A glutamate on a helix of the target, an ABM domain-containing protein from Actinomycetes, draws contacts from both chains of the antibody Fv studied here. Around it lie arginines, prolines, a phenylalanine and a stretch of strand. Every gain, loss and unchanged result below is a computational estimate, as is every structure; none is measured.

Target: MIIEHADITVTAGREAEFEAAFLRGREVVAKSAGFRWARLVRQVESPTSYLLLIGWETLEAHTVGFRESELFPQWRGIVGEFFAVPPTIVHYESDLTPADEG

Starting design: VH: EVQLVQSGAEVKKPGASVKVSCKASGYSIKTSAMHWVRQAPGQGLEWIGGILIAYGKTVYRRKFQGRVTMTADTSTSTVYMELSSLRSEDTAVYYCARSDYQTNALVWGQGTLVTVSS VL: DVQVTQSPSSLSASVGDRVTITCRSSQSFGGIPVVNFLSWYLHKPGKAPQLLIYEASNRESGVPDRFSGSGSGTDFTLTISSLQPEDFATYYCMQYWAVIRTFGQGTKVEIK

Structure prediction before any mutation:
Amino acid sequence: MIIEHADITVTAGREAEFEAAFLRGREVVAKSAGFRWARLVRQVESPTSYLLLIGWETLEAHTVGFRESELFPQWRGIVGEFFAVPPTIVHYESDLTPADEG
Amino acid sequence: EVQLVQSGAEVKKPGASVKVSCKASGYSIKTSAMHWVRQAPGQGLEWIGGILIAYGKTVYRRKFQGRVTMTADTSTSTVYMELSSLRSEDTAVYYCARSDYQTNALVWGQGTLVTVSS
Amino acid sequence: DVQVTQSPSSLSASVGDRVTITCRSSQSFGGIPVVNFLSWYLHKPGKAPQLLIYEASNRESGVPDRFSGSGSGTDFTLTISSLQPEDFATYYCMQYWAVIRTFGQGTKVEIK
């Protein structure tokens, strides 16, 4: 499994609109083969900054299957207007953390 | 660092075929689409098509449909474009170019001159 | 098929001039309200094309501040605020949709 890590900066004052748009946009991304889950969290220190994490079965499920599909423009048409700058995207391998015992 | 190194120049007669190779390094070719673009003398850049290597899928510009075949060999990290039934107007520099998932822009090989002459 | 038309086909300018190149798409893809899927490339003979601007307005890393992009939907502009001798080249816009890539016909910028 691969974890996509996207740093998103939202145009100041449009945070609530972005959050609502993300919920609609998530439904588009979820149609892509190899999608597993998505989480969006807002930064405490900078409330216009968000972290988007997406679990993919493989790296190419994101970088090819989604990014080179017609789903990608649908996603960007829903959320893209809110980006103050282009998101920074990197990928992580599987979680190395042992499961919590309690 | 990503590098795309293409095969050398080719001279062909009308009606022949040409197969241009593009060897990739610095990334796994399954992780992005590979495109082919050409520039004929005095002309602009023209997209020929692309291959989604992880999915074994190709998309060709309509004018090349039926004459072009794109393939990949993941074991050698090499992508190929074959153009058949060559005509003099197919004389061009042929580029391979991979998509960059961060920008959706192209990262280009050095180009391969293909000359079609009678 | 989508067509992308650049204007002008060529221009001559002096060092220090402001240069504007336009790119028009024949349609927005799929009815999506905001389609900024356009990039600008610089191309010199014997070299591979070089990315300048992606997603209509974002400057690629290492590209000088004098290059800027604007526009959305069907109309896009590349501006060189103060032309330098190294900016002598042919410029291309490219629109993308899924795997499909469509180039404008190019604009040759000549230094007087």

Numbering runs sequentially along each chain, without an antibody scheme. Binder residues are labelled heavy or light, and the others belong to the target. The central glutamate, Glu68, forms a salt bridge with light Arg101 and a hydrogen bond with heavy Ser99, while heavy Ala33 and heavy Leu52 rest against it.

The first round changes heavy alanine 33 to glycine in CDR-H1 and light isoleucine 32 to valine in CDR-L1. The alanine touches Glu68, and the isoleucine lies against Pro73 and Gln74. Predicted binding is about the same, so the starting design remains the current lead. Glycine only grazes Glu68 and valine has no lasting contact, although heavy Tyr55 gains a hydrogen bond to the Glu60 backbone. The lost packing may matter little, or the new bond may offset it.

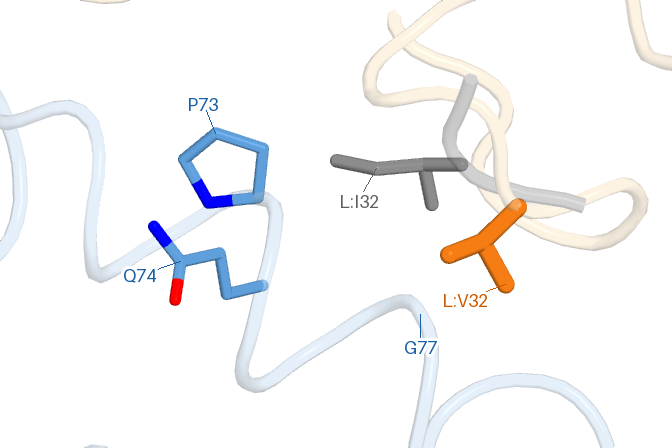
Light isoleucine 32 to valine near Pro73 and Gln74, with the old side chain gray, the new one orange and target residues blue. Dashes in these pictures mark polar contacts in a single prediction; a bond that most other predictions lack is treated as absent in the text.

Round two pairs heavy alanine 54 to leucine, in CDR-H2, with light phenylalanine 37 to valine, in CDR-L1. The alanine meets Glu60, while the phenylalanine covers Phe72, Pro73 and Arg76. This variant is expected to be a weaker binder. Leucine keeps the Glu60 contact, but valine loses steady touch with the target. The missing ring is the likelier cause, though the mutations are not separated.

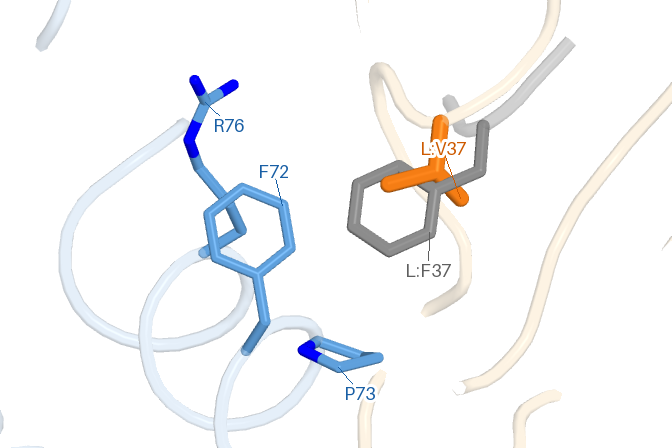
Light phenylalanine 37 to valine, with Phe72, Pro73 and Arg76.

Next comes light phenylalanine 37 to aspartate alone, replacing the same ring over Phe72, Pro73 and Arg76. The mutation is predicted to impair binding. Aspartate forms a salt bridge with Arg76, and heavy Tyr55 bonds to the Glu60 backbone, but CDR-H3 loses its packing against Ile89 and light Ile32 leaves Pro73. Both substitutions suggest that this patch needs a broad nonpolar face, for which a complementary charge is a poor replacement.

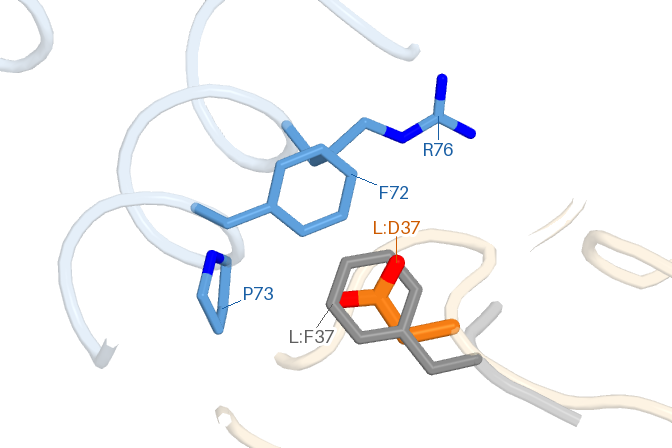
Light phenylalanine 37 to aspartate, with Phe72, Pro73 and Arg76.

Round four takes heavy alanine 33 to lysine, where a methyl group sits against Glu68. The design is predicted to bind far more weakly. It cannot be placed reliably on the target, so its contacts are unknown. Since glycine is tolerated here, the likely problem is space: a long side chain may not fit, however attractive the nearby negative charge.

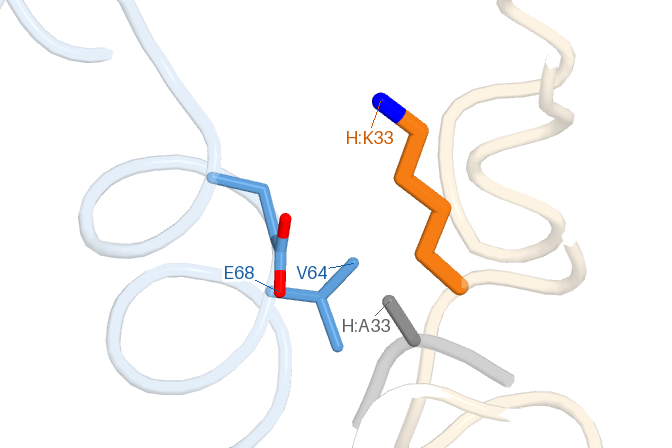
Heavy alanine 33 to lysine, with Val64 and Glu68.

In CDR-H3, round five changes heavy glutamine 102 to tryptophan. The glutamine lies against Ile89 and hydrogen bonds to its backbone. A much weaker binder is expected, and no dependable bound arrangement emerges. A slim, flexible amide suits exposed strand backbone, and a bulky indole probably cannot reproduce that geometry.

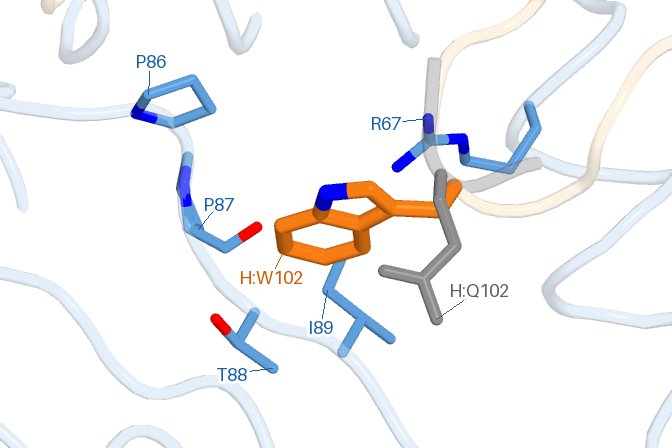
Heavy glutamine 102 to tryptophan, laid onto the earlier design's pose, with Arg67 and Pro86 through Ile89.

Round six combines heavy threonine 31 to asparagine, in CDR-H1, with light proline 33 to lysine, in CDR-L1. The threonine touches Leu59 and bonds through its backbone to Thr63; the proline has no stable contact. Together they are predicted to improve binding, and this design becomes the current lead. Asparagine preserves both contacts, while lysine only brushes Gly77 and Glu81. Attraction to Glu81 or a freer loop might help, but the contacts give no clear explanation.

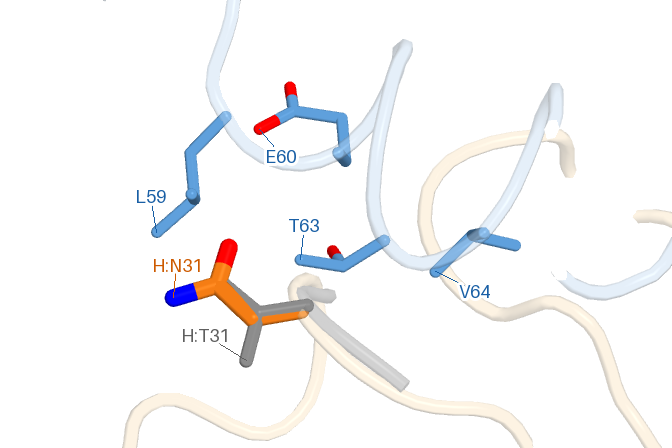
Heavy threonine 31 to asparagine, with Leu59, Glu60, Thr63 and Val64.

Round seven moves to CDR-L2 with light asparagine 58 to valine, at a position resting on Pro86. Binding is predicted to stay much the same, and the mutation is not kept. Valine also meets Pro86, but the framework residue light Tyr54 loses its contact there, perhaps cancelling any benefit from a more nonpolar side chain.

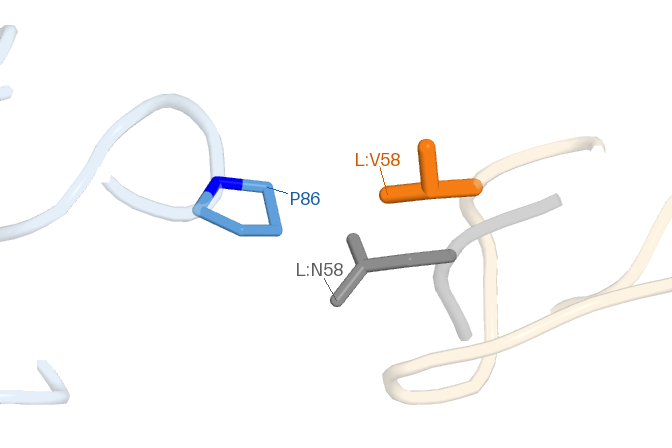
Light asparagine 58 to valine, with Pro86.

In round eight, light tryptophan 97 to histidine alters a CDR-L3 residue that leans on Pro73. The variant is predicted to bind more tightly and takes over as the current lead. Histidine retains Pro73 while touching and hydrogen bonding to Glu70, and light Val35 settles against Arg76. A smaller, more polar ring plausibly suits this boundary between a proline and a carboxylate.

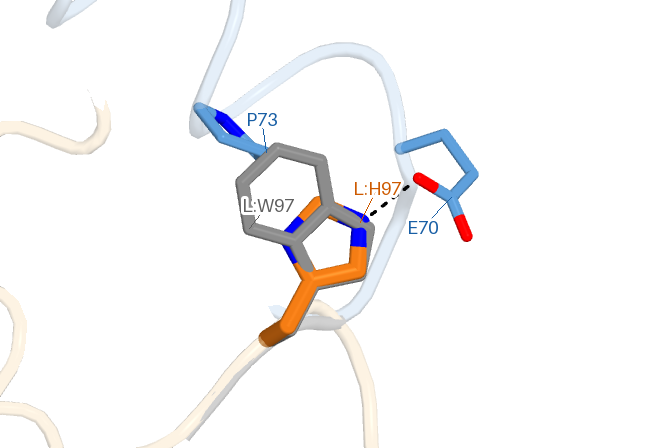
Light tryptophan 97 to histidine, with Glu70 and Pro73.

Round nine returns heavy asparagine 31 to threonine, at the contact with Leu59 and Thr63. The predicted effect is neutral, so asparagine stays. Threonine makes the same contacts, and the backbone hydrogen bond needs neither side chain in particular. This points to light Lys33 as the more probable source of the gain in round six.

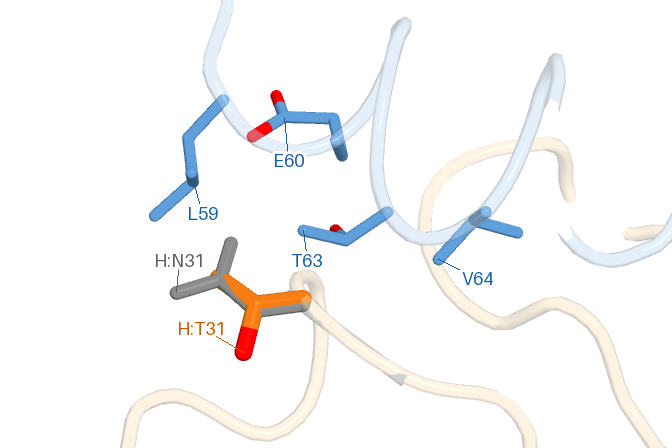
Heavy asparagine 31 to threonine, with Leu59, Glu60, Thr63 and Val64.

Round ten changes light valine 35 to proline, where CDR-L1 meets Arg76. The design is expected to bind about equally well, and the current lead stands. Proline touches both Pro73 and Arg76, so a little extra packing here appears to be worth little.

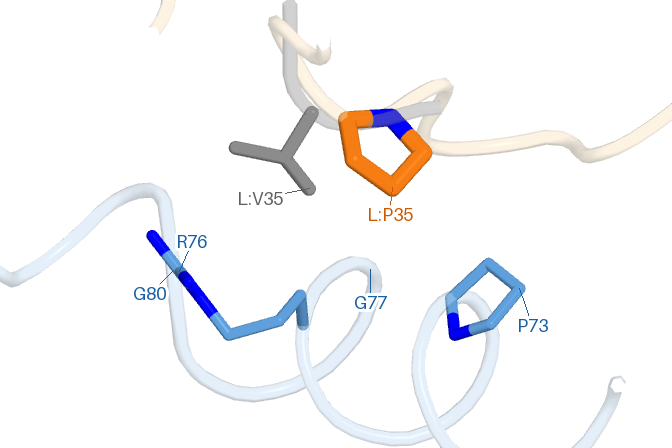
Light valine 35 to proline, with Pro73, Arg76, Gly77 and Gly80.

Round eleven repeats light valine 35 to proline and adds light glutamate 60 to alanine in CDR-L2. The valine touches Arg76, whereas the glutamate has no regular partner on the target. Predicted binding again holds level, and neither mutation is retained. Neither new residue keeps a steady contact, which supports a minor role for packing at light position 35.

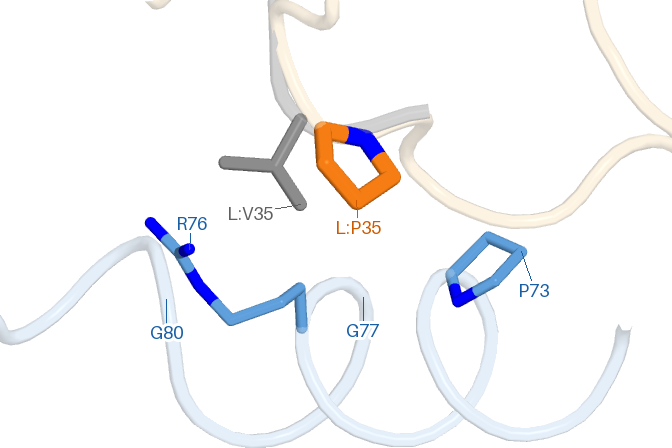
Light valine 35 to proline in the paired variant, with Pro73, Arg76, Gly77 and Gly80.

Round twelve joins heavy serine 32 to histidine, in CDR-H1, with light tyrosine 96 to serine, in CDR-L3. The original serine grazes Val64, and the tyrosine makes no persistent target contact. The pair is predicted to boost binding and is carried forward as the current lead.

The new residues touch the target no more than the old ones. Elsewhere, relative to the previous lead, packing is gained between heavy Tyr101 and Arg67, heavy Asn104 and Phe72, and light Glu55 and Pro86. It is lost between light Phe37 and Pro73, and between light His97 and Glu70. The loops may be settling differently, but neither mutation can be credited alone.

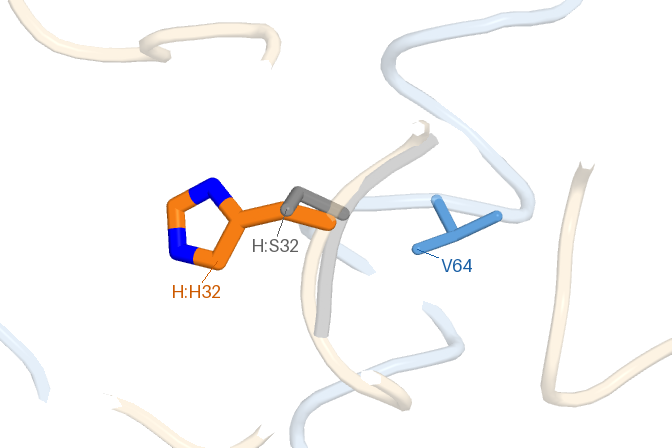
Heavy serine 32 to histidine, with Val64.

Round thirteen introduces heavy leucine 52 to arginine in CDR-H2 and light alanine 98 to leucine in CDR-L3. The heavy leucine lies against Val64 and Glu68, and the light alanine against Ser69 and Glu70. These mutations are predicted to diminish binding sharply, and the complex is too uncertain to show contacts. Both add bulk near Glu68, so crowding is a reasonable guess, though either could be responsible.

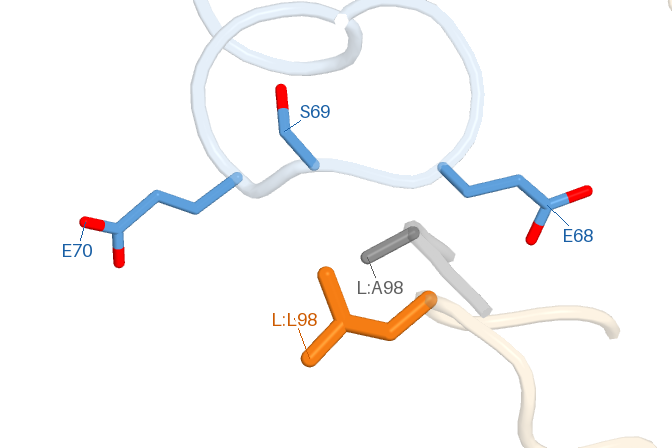
Light alanine 98 to leucine, with Glu68, Ser69 and Glu70.

Round fourteen changes heavy histidine 32 to tyrosine and, in CDR-H3, heavy serine 99 to glutamate. The histidine brushes Val64, and the serine hydrogen bonds to Glu68. The result is expected to be a far weaker binder. Tyrosine still only skims Val64, while glutamate forms a salt bridge with Arg67 but sits close to Glu68. Light Phe37 regains Pro73, but heavy Asn104 loses Phe72 and light Glu55 loses Pro86. Trading a hydrogen bond for repulsion between carboxylates is the likeliest cause, although the tyrosine may contribute.

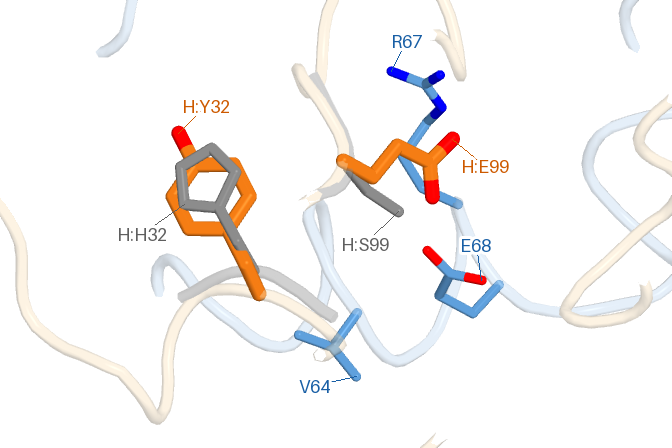
Heavy serine 99 to glutamate and heavy histidine 32 to tyrosine, with Val64, Arg67 and Glu68.

Round fifteen revisits the Pro86 contact with light asparagine 58 to arginine. The variant is predicted to bind more weakly. Arginine keeps Pro86, adds Val85 and hydrogen bonds to the Ala84 backbone, so the contacts do not explain the loss. Since valine is tolerated, the cost may lie in ordering a long, charged side chain and stripping away its water.

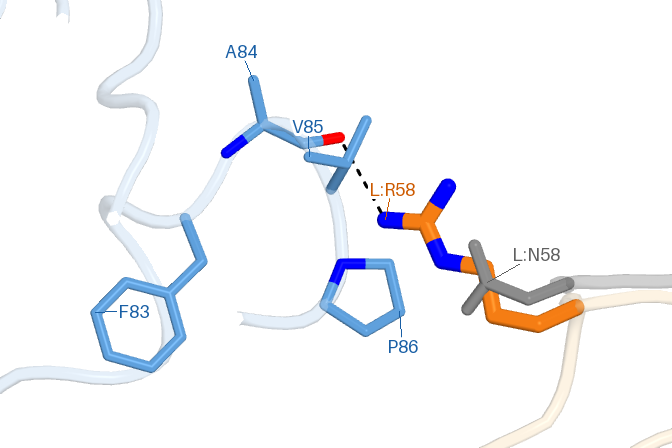
Light asparagine 58 to arginine, with Phe83, Ala84, Val85 and Pro86.

Round sixteen combines heavy leucine 52 to phenylalanine, at Val64 and Glu68, with light alanine 98 to tryptophan, at Ser69 and Glu70. The combination is predicted to impair binding severely and yields no trustworthy placement. As in round thirteen, both side chains grow, which suggests limited room without showing which position is at fault.

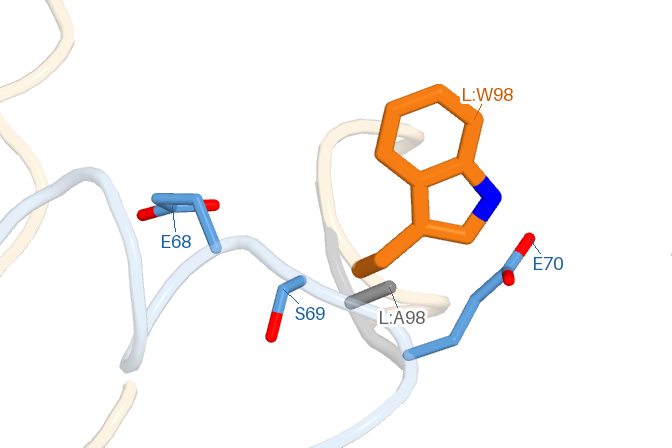
Light alanine 98 to tryptophan, with Glu68, Ser69 and Glu70.

The best design overall comes from round twelve and is expected to be a much stronger binder than the start. Its heavy chain carries threonine 31 to asparagine and serine 32 to histidine. Its light chain carries proline 33 to lysine, tyrosine 96 to serine and tryptophan 97 to histidine.

Final design: VH: EVQLVQSGAEVKKPGASVKVSCKASGYSIKNHAMHWVRQAPGQGLEWIGGILIAYGKTVYRRKFQGRVTMTADTSTSTVYMELSSLRSEDTAVYYCARSDYQTNALVWGQGTLVTVSS VL: DVQVTQSPSSLSASVGDRVTITCRSSQSFGGIKVVNFLSWYLHKPGKAPQLLIYEASNRESGVPDRFSGSGSGTDFTLTISSLQPEDFATYYCMQSHAVIRTFGQGTKVEIK

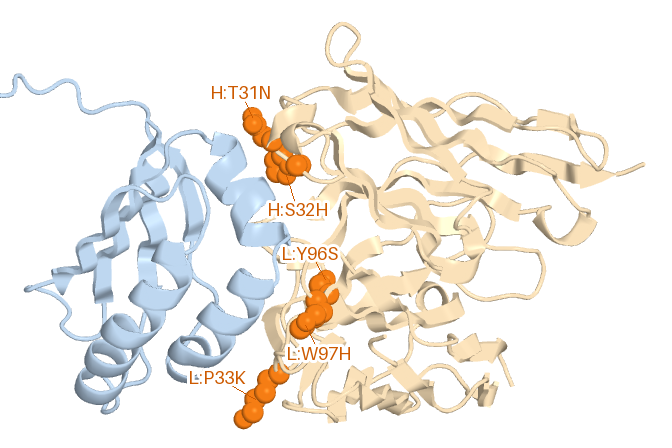
The final complex, with the target pale blue, the binder pale orange and side chains that differ from the start as orange spheres.

The predictions favor a close fit around Glu68: a small hydrogen bond donor at heavy 99, a positive partner at light 101 and a tiny side chain at heavy 33, flanked by leucine at heavy 52 and alanine at light 98. Toward Arg67 and Ile89, they favor a slender amide at heavy 102, alongside heavy Tyr101 and heavy Asn104, whose roles, like that of light Arg101, rest on modelled contacts alone. Phe72 and Arg76 are best served by an aromatic ring at light 37, and the Pro73 edge by histidine at light 97. Light Lys33 and the pair of heavy His32 and light Ser96 appear worth keeping despite little direct contact.

The predictions argue against a negative charge beside Glu68, lysine at heavy 33, tryptophan at heavy 102, arginine at light 58, and enlarging heavy 52 and light 98 together. On this surface, they favor preserving the existing fit over adding a salt bridge at its expense.